The target was the thiol-disulfide oxidoreductase YkuV.

Target sequence: MRLRTPMPELPEATTWYNSEPLTKEDLIGNKPTLIHFWSVSCGMCKEAMPNVNEFRDEYRDDLNVIAVHMPRSEKDLDLDQIQEVAKEHGITQPIYVDNRHALTDAFDNQYVPAYYVFDEEGNLRHFQAGGGGMKMLRKRVNRVLGLNQK

Starting minibinder sequence: MSEEDLEDIEEILEDFTISDLEEHLRRAFREARKAAEELGIPPLPEELLEEAAVKIFMGNFGAAEAVVRNYLGDRVSDEQLHRLARDLYRRLFE

Computed backbone of the complex, before any changes:
Amino acid sequence: MRLRTPMPELPEATTWYNSEPLTKEDLIGNKPTLIHFWSVSCGMCKEAMPNVNEFRDEYRDDLNVIAVHMPRSEKDLDLDQIQEVAKEHGITQPIYVDNRHALTDAFDNQYVPAYYVFDEEGNLRHFQAGGGGMKMLRKRVNRVLGLNQK
Amino acid sequence: MSEEDLEDIEEILEDFTISDLEEHLRRAFREARKAAEELGIPPLPEELLEEAAVKIFMGNFGAAEAVVRNYLGDRVSDEQLHRLARDLYRRLFE
């Protein structure tokens, strides 16, 4: 997905956890949005999840955070396991379950973990994929929030 | 490279307070070669490190690993690649 691309429409998820279904219109207009892709089979995703949880909690009123569960194999389709691992790792933000890869394909997402930071107008301002890089993610989230650290 | 790509790179440089990109890269590559040596990985050419660094600046750490994997083939494990990419990232953005 190229920077400054508008956020795709959110297709019908397999299911949602922790919220009612959300639309693109729910996310655009007043807040930046962090959309992050993870999988129950992804060790690097789990290792990074505490940092994502900190962003979610620190910026609760100023940042939309959506977790997209992207299966990498047939074993990753198990809804009970998705819920269990989400609980285990404190994933309390809305979870879009993407068993058909509808949102994965709309983002052209190739990796987990992957992080997409949209400004309040819904344009992509940062993409990051692979393990590590939490300092970069924080700085790029702060920029769209207008929180330049001086 | 587009005008928008340059703006995004400049934002990253500003965010990390990087004033001399060329010197910054040379230091980071020297340290990346040391990290590779400590892992028993063959010496990495500067041009390879430049290509990997571009991917890292664009946020694509998986593509950076692929650049190194394509050069080294089976001479490096996935774990070693992940550690190298993480080390290069730290040197670029610490």

None of these binders was made or assayed; their structures and binding effects are all predictions.

## Mutant 1: E14D

Introducing E14D gave looser predicted binding, and the starting design remained the parent sequence. E14, in the binder's first helix, had formed a salt bridge with target R143. The mutant could not be placed reliably on the target. Aspartate keeps the charge but is one methylene shorter, so reach may have mattered here.

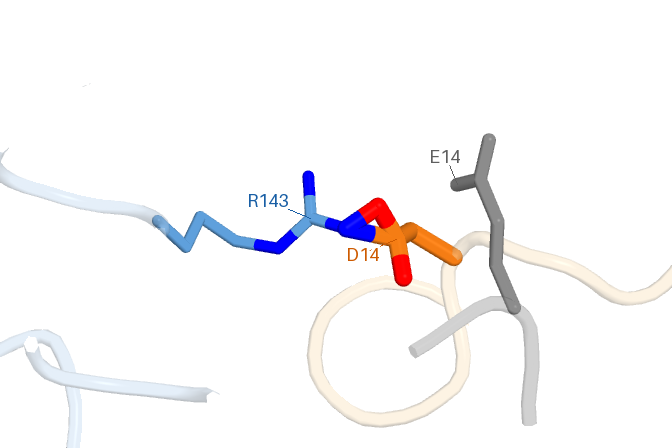
E14D beside target R143, with the old side chain in gray, the new one in orange and the target in blue. These views use one predicted model apiece and draw its polar contacts as dashes; the text counts only contacts that most of the models share.

## Mutant 2: E14D and F61Y

Together, E14D and F61Y weakened predicted binding, and neither was kept. Binder F61, in helix 4, had rested against target Q128, A129, G130 and G133, sharing a main-chain hydrogen bond with A129. Tyrosine adds a hydroxyl that can be costly to bury. However, the modelled complex was uncertain and E14D had been unfavorable alone, so the effect of F61Y remained unresolved.

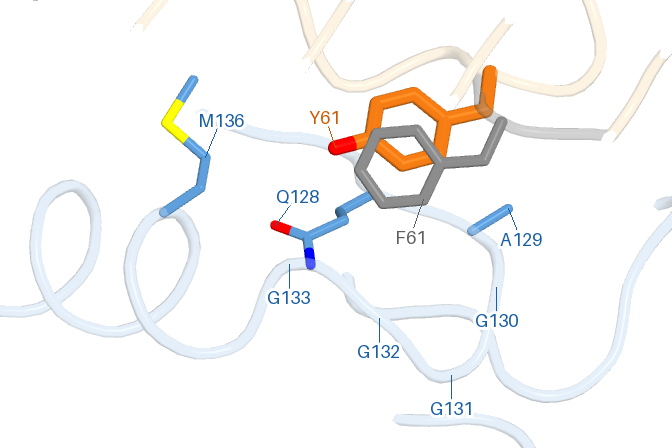
F61Y with target residues Q128 through G133 and M136.

## Mutant 3: D15G

Judged against the parent sequence, the D15G mutant had a looser predicted hold and was set aside. In binder helix 1, D15 had formed salt bridges with target R140 and R143, and met K139 through packing and a backbone hydrogen bond. No dependable binding geometry emerged for the mutant. Glycine lacks the carboxylate and tends to destabilize helices, and either could have contributed.

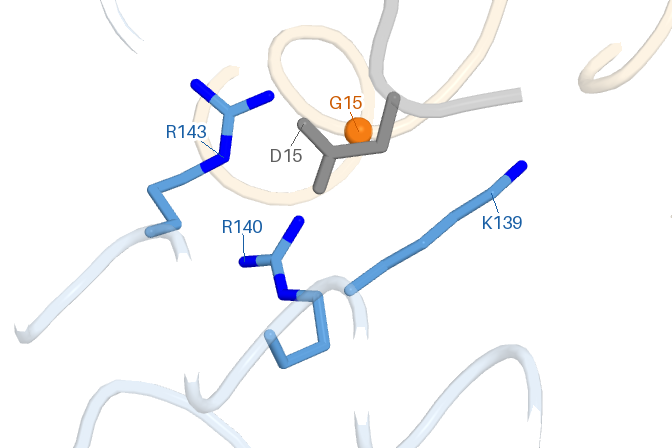
D15G with target K139, R140 and R143.

## Mutant 4: D15N and R86H

With D15N and R86H, predicted binding suffered, and the parent sequence stood. Asparagine resembles aspartate in size but offers no charge to target R140 and R143. Binder R86, in helix 5, had made no consistent target contact. Read alongside D15G, this suggested a need for negative charge at position 15, although the mutant's placement was unsure and R86H may have played a part.

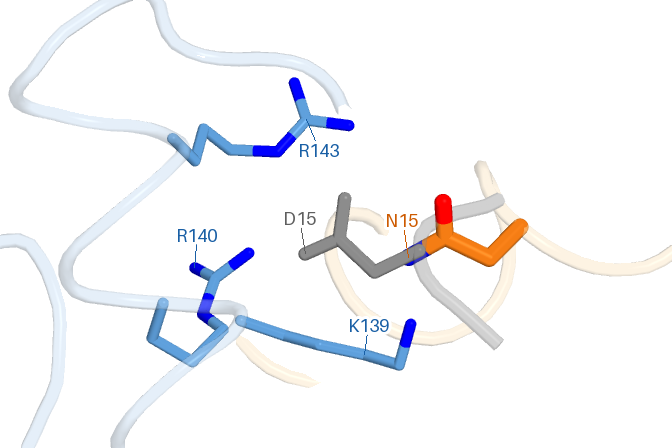
D15N, overlaid on the parent's pose, with target K139, R140 and R143.

## Mutant 5: M58F

M58F was predicted to be unfavorable for binding and was dropped. M58, in binder helix 3, had only grazed target F127. A rigid ring may have fitted less easily than flexible methionine, but without a trustworthy model of the mutant complex, the contacts did not explain the loss.

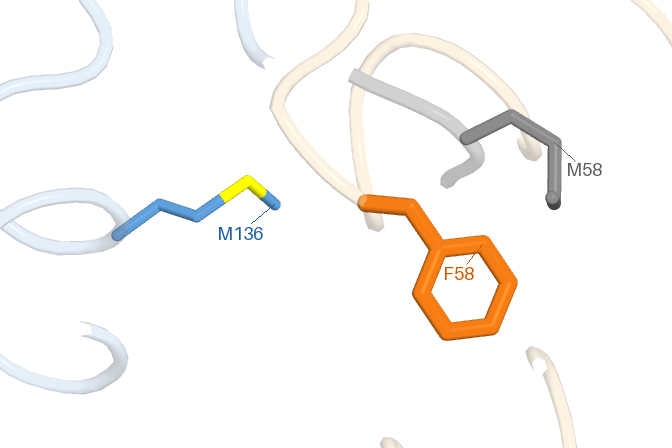
M58F, superimposed on the parent's pose, near target M136.

## Mutant 6: M1V and E14R

When M1V and E14R were introduced, modelled binding loosened, and both were discarded. M1, at the binder's amino terminus, had no persistent partner on the target. E14R put a positive charge where glutamate had paired with target R143. Repulsion was a plausible cause, though the mutations were not separated and the mutant found no convincing position.

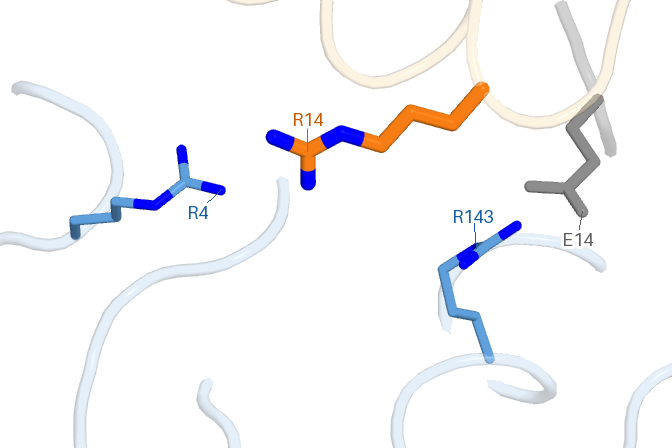
E14R, laid onto the parent's pose, with target R4 and R143.

## Mutant 7: D8H

D8H greatly strengthened predicted binding, and this mutant became the parent sequence. In binder helix 1, D8 had touched target L3 and formed a salt bridge with R4. Histidine kept the L3 contact, gave up the salt bridge and packed against target H126. Elsewhere, binder F61 lost its packing with target A129 and G130. The gain despite these losses suggested that an imidazole ring suited the surface between L3 and H126 better than a small carboxylate did.

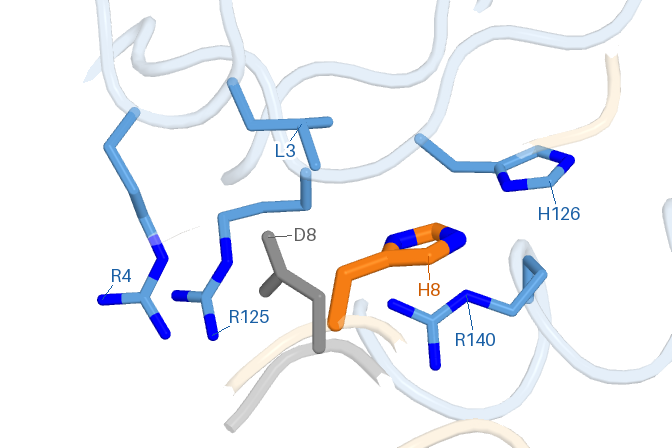
D8H among target L3, R4, R125, H126 and R140.

## Mutant 8: T17G and F57I

Compared with its parent, the mutant carrying T17G and F57I had a firmer predicted hold, and both mutations were carried forward. Binder loop position 17 made no lasting target contact before or after. In helix 3, F57 had likewise made none, while I57 just brushed target M136.

Other contacts shifted. Binder H8 exchanged packing for a hydrogen bond with target H126, and binder F61 gained contact with target G130 and G131. Binder E4 stopped packing against target R4, and binder D15 lost its backbone hydrogen bond to target K139. The binder may have settled differently, but neither mutation could be credited alone.

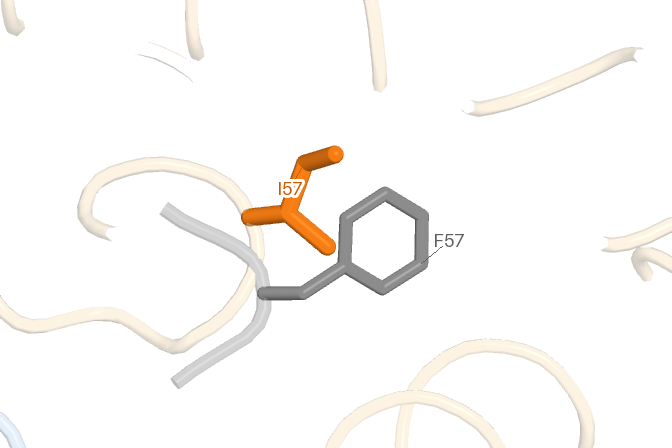
F57I, with no target residue near enough to be drawn.

## Mutant 9: I12P and F16D

In the case of I12P and F16D, predicted binding suffered severely, and the pair was rejected. Both binder residues lay in helix 1, I12 against target M136 and R140, and F16 against K135, M136 and K139. The mutant's binding mode was undetermined. Proline disrupts helices, and aspartate poorly matches methionine and the aliphatic stems of lysines, so either mutation could have spoiled this hydrophobic patch.

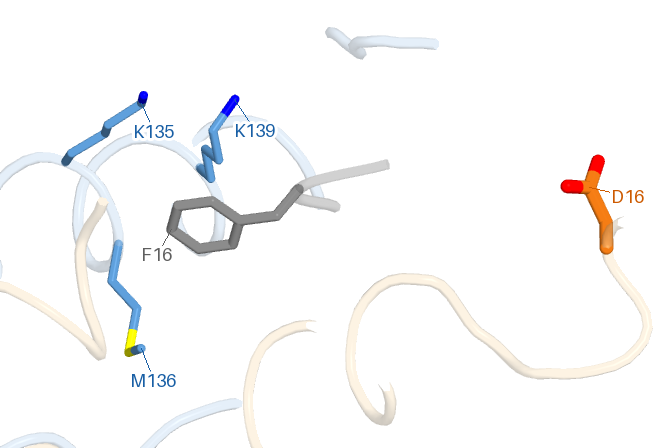
F16D, overlaid on the parent's pose, with target K135, M136 and K139.

## Mutant 10: Y89N and E94Y

The combination of Y89N and E94Y was computed to be highly unfavorable and was not retained. Y89, in binder helix 5, had packed against target G133 and M136 and hydrogen-bonded to the M136 backbone. The smaller asparagine scarcely reached either residue. At the binder's tail, Y94 lay against target K135, which E94 had only skimmed, and binder F93 gained a backbone hydrogen bond to that lysine. These additions apparently could not make up for the loss of Y89.

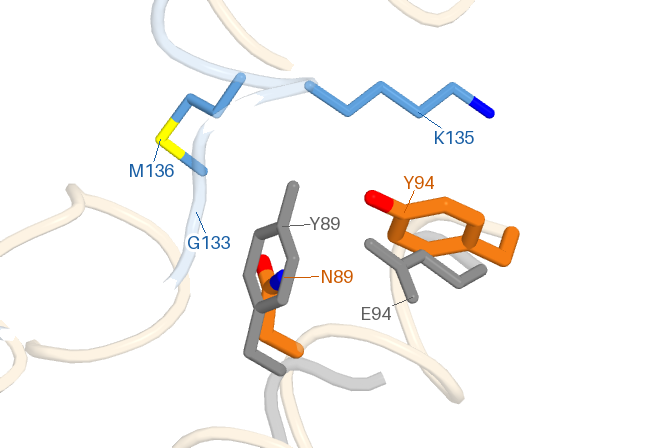
Y89N and E94Y with target G133, K135 and M136.

## Mutant 11: E4Q and A63G

Introducing E4Q and A63G gave tighter predicted binding, and both entered the parent sequence. In binder helix 1, E4 had formed a salt bridge with target R2, whereas Q4 hydrogen-bonded to the backbone of target L3. An amide, unlike a carboxylate, can donate a hydrogen bond, which may have suited this loop.

In helix 4, the backbone hydrogen bond between A63 and target Y111 gave way to a marginal contact from G63. Binder F61 gained packing with target Q128 and lost it with G131 and G132. Each mutation's share of the benefit was unknown.

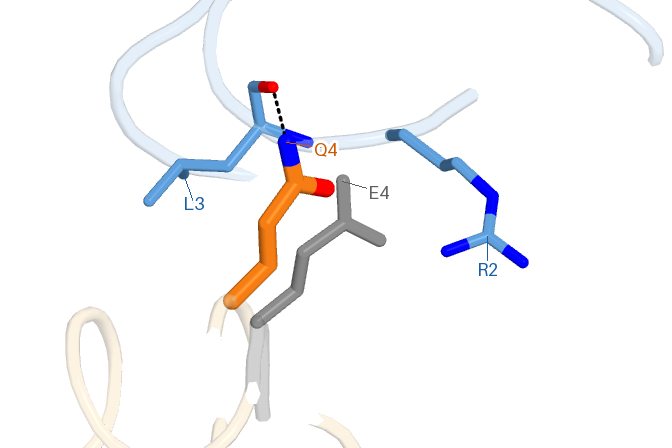
E4Q with target R2 and L3.

## Mutant 12: G59I

G59I sharply weakened predicted binding, leaving the parent sequence in place. G59, in a binder loop, had made a main-chain hydrogen bond with A129 on a target strand. Glycine allows close approach and unusual backbone angles, both of which a branched side chain would probably hinder. The mutant complex was too uncertain to confirm this.

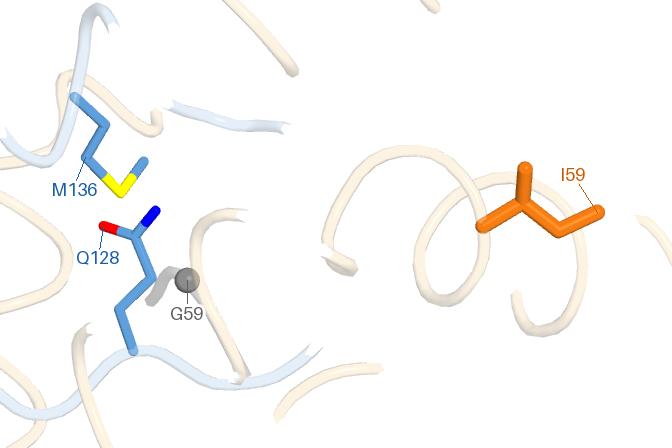
G59I, superimposed on the parent's pose, with target Q128 and M136.

## Mutant 13: G59S and H82L

Relative to the parent sequence, the mutant with G59S and H82L had a far looser predicted hold and was abandoned. H82, in binder helix 5, had rested against target M44, and the mutant yielded no reliable arrangement. In light of G59I, even serine's small side chain may have disturbed the backbone pairing with target A129, although H82L could also have been responsible.

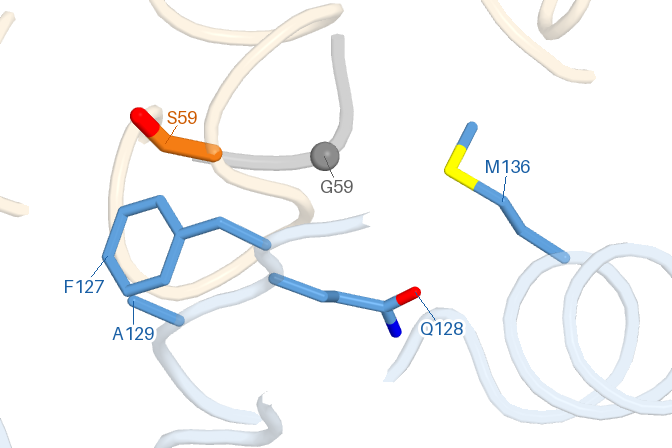
G59S, laid onto the parent's pose, with target F127, Q128, A129 and M136.

## Mutant 14: F16G

With F16G, predicted binding suffered greatly, and the mutation was not kept. The binder's phenyl ring had covered target K135, M136 and K139, whereas glycine made only glancing contact with K139. Binder I12 also lost its packing with target M136, and binder Q4 its hydrogen bond to target L3. F16 therefore seemed both to bury nonpolar surface and to help seat helix 1.

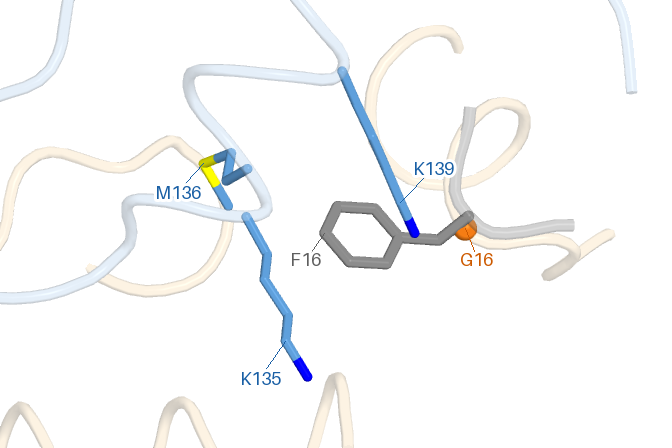
F16G with target K135, M136 and K139.

## Mutant 15: F16R and M58H

Pairing F16R with M58H was predicted to be strongly unfavorable, and the parent sequence was retained. Arginine replaced the binder's ring with a positive charge where it had met target K135 and K139. Binder M58 had only lightly touched target H126, F127 and M136. The result fitted a need for a hydrophobic residue at position 16, but the mutant could not be positioned with confidence, and M58H may have added to the loss.

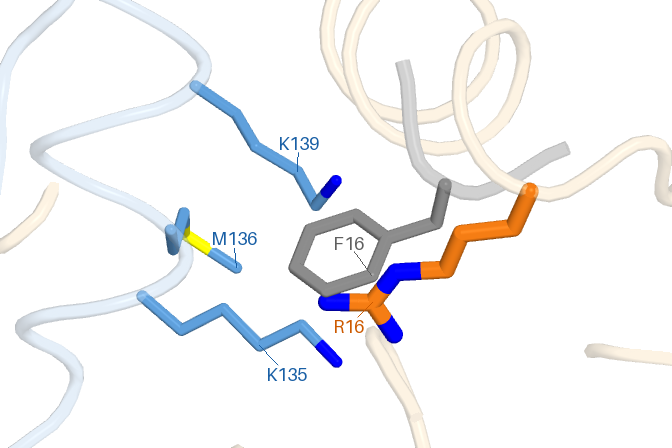
F16R, overlaid on the parent's pose, with target K135, M136 and K139.

## What the predictions favored

The best design was mutant 11, which carried E4Q, D8H, T17G, F57I and A63G and was predicted to bind far better than the starting design.

Final sequence: MSEQDLEHIEEILEDFGISDLEEHLRRAFREARKAAEELGIPPLPEELLEEAAVKIIMGNFGGAEAVVRNYLGDRVSDEQLHRLARDLYRRLFE

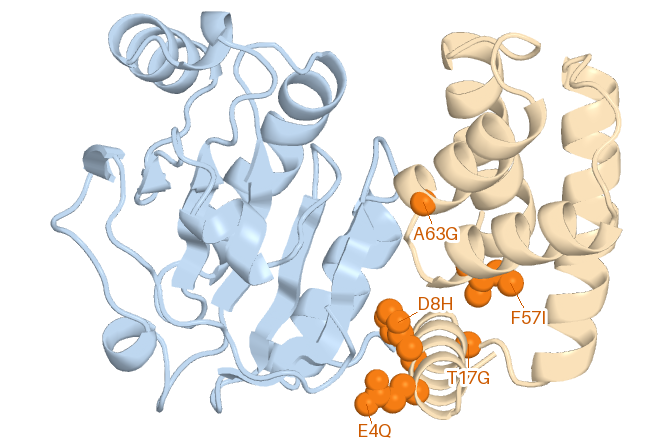
The final complex, with the target in pale blue, the binder in pale orange and side chains that differ from the start as orange spheres.

The predictions favored an acidic face on binder helix 1, with E7, E11, E14 and D15 meeting the target's R4, R125, R140 and R143. Glutamate was preferred at position 14 and aspartate at 15. Not every salt bridge was worth keeping, however. Histidine at binder position 8, against target L3 and H126, gave the largest predicted gain, and neutral Q4 belonged to a favorable pair.

Around target M136, the favored binder presented large hydrophobic or aromatic side chains at I12, F16, Y89 and F93, with the most direct evidence for F16. At target A129, it formed main-chain hydrogen bonds through G59, F61 and G62, while F61 lay over the adjoining glycine-rich loop. The predictions argued against shortening or reversing the acid at 14, removing the charge at 15, or adding a side chain at 59. Mutants with small or charged residues at 16, proline at 12, asparagine at 89 or an aromatic ring at 58 also fared worse, though several carried a second mutation.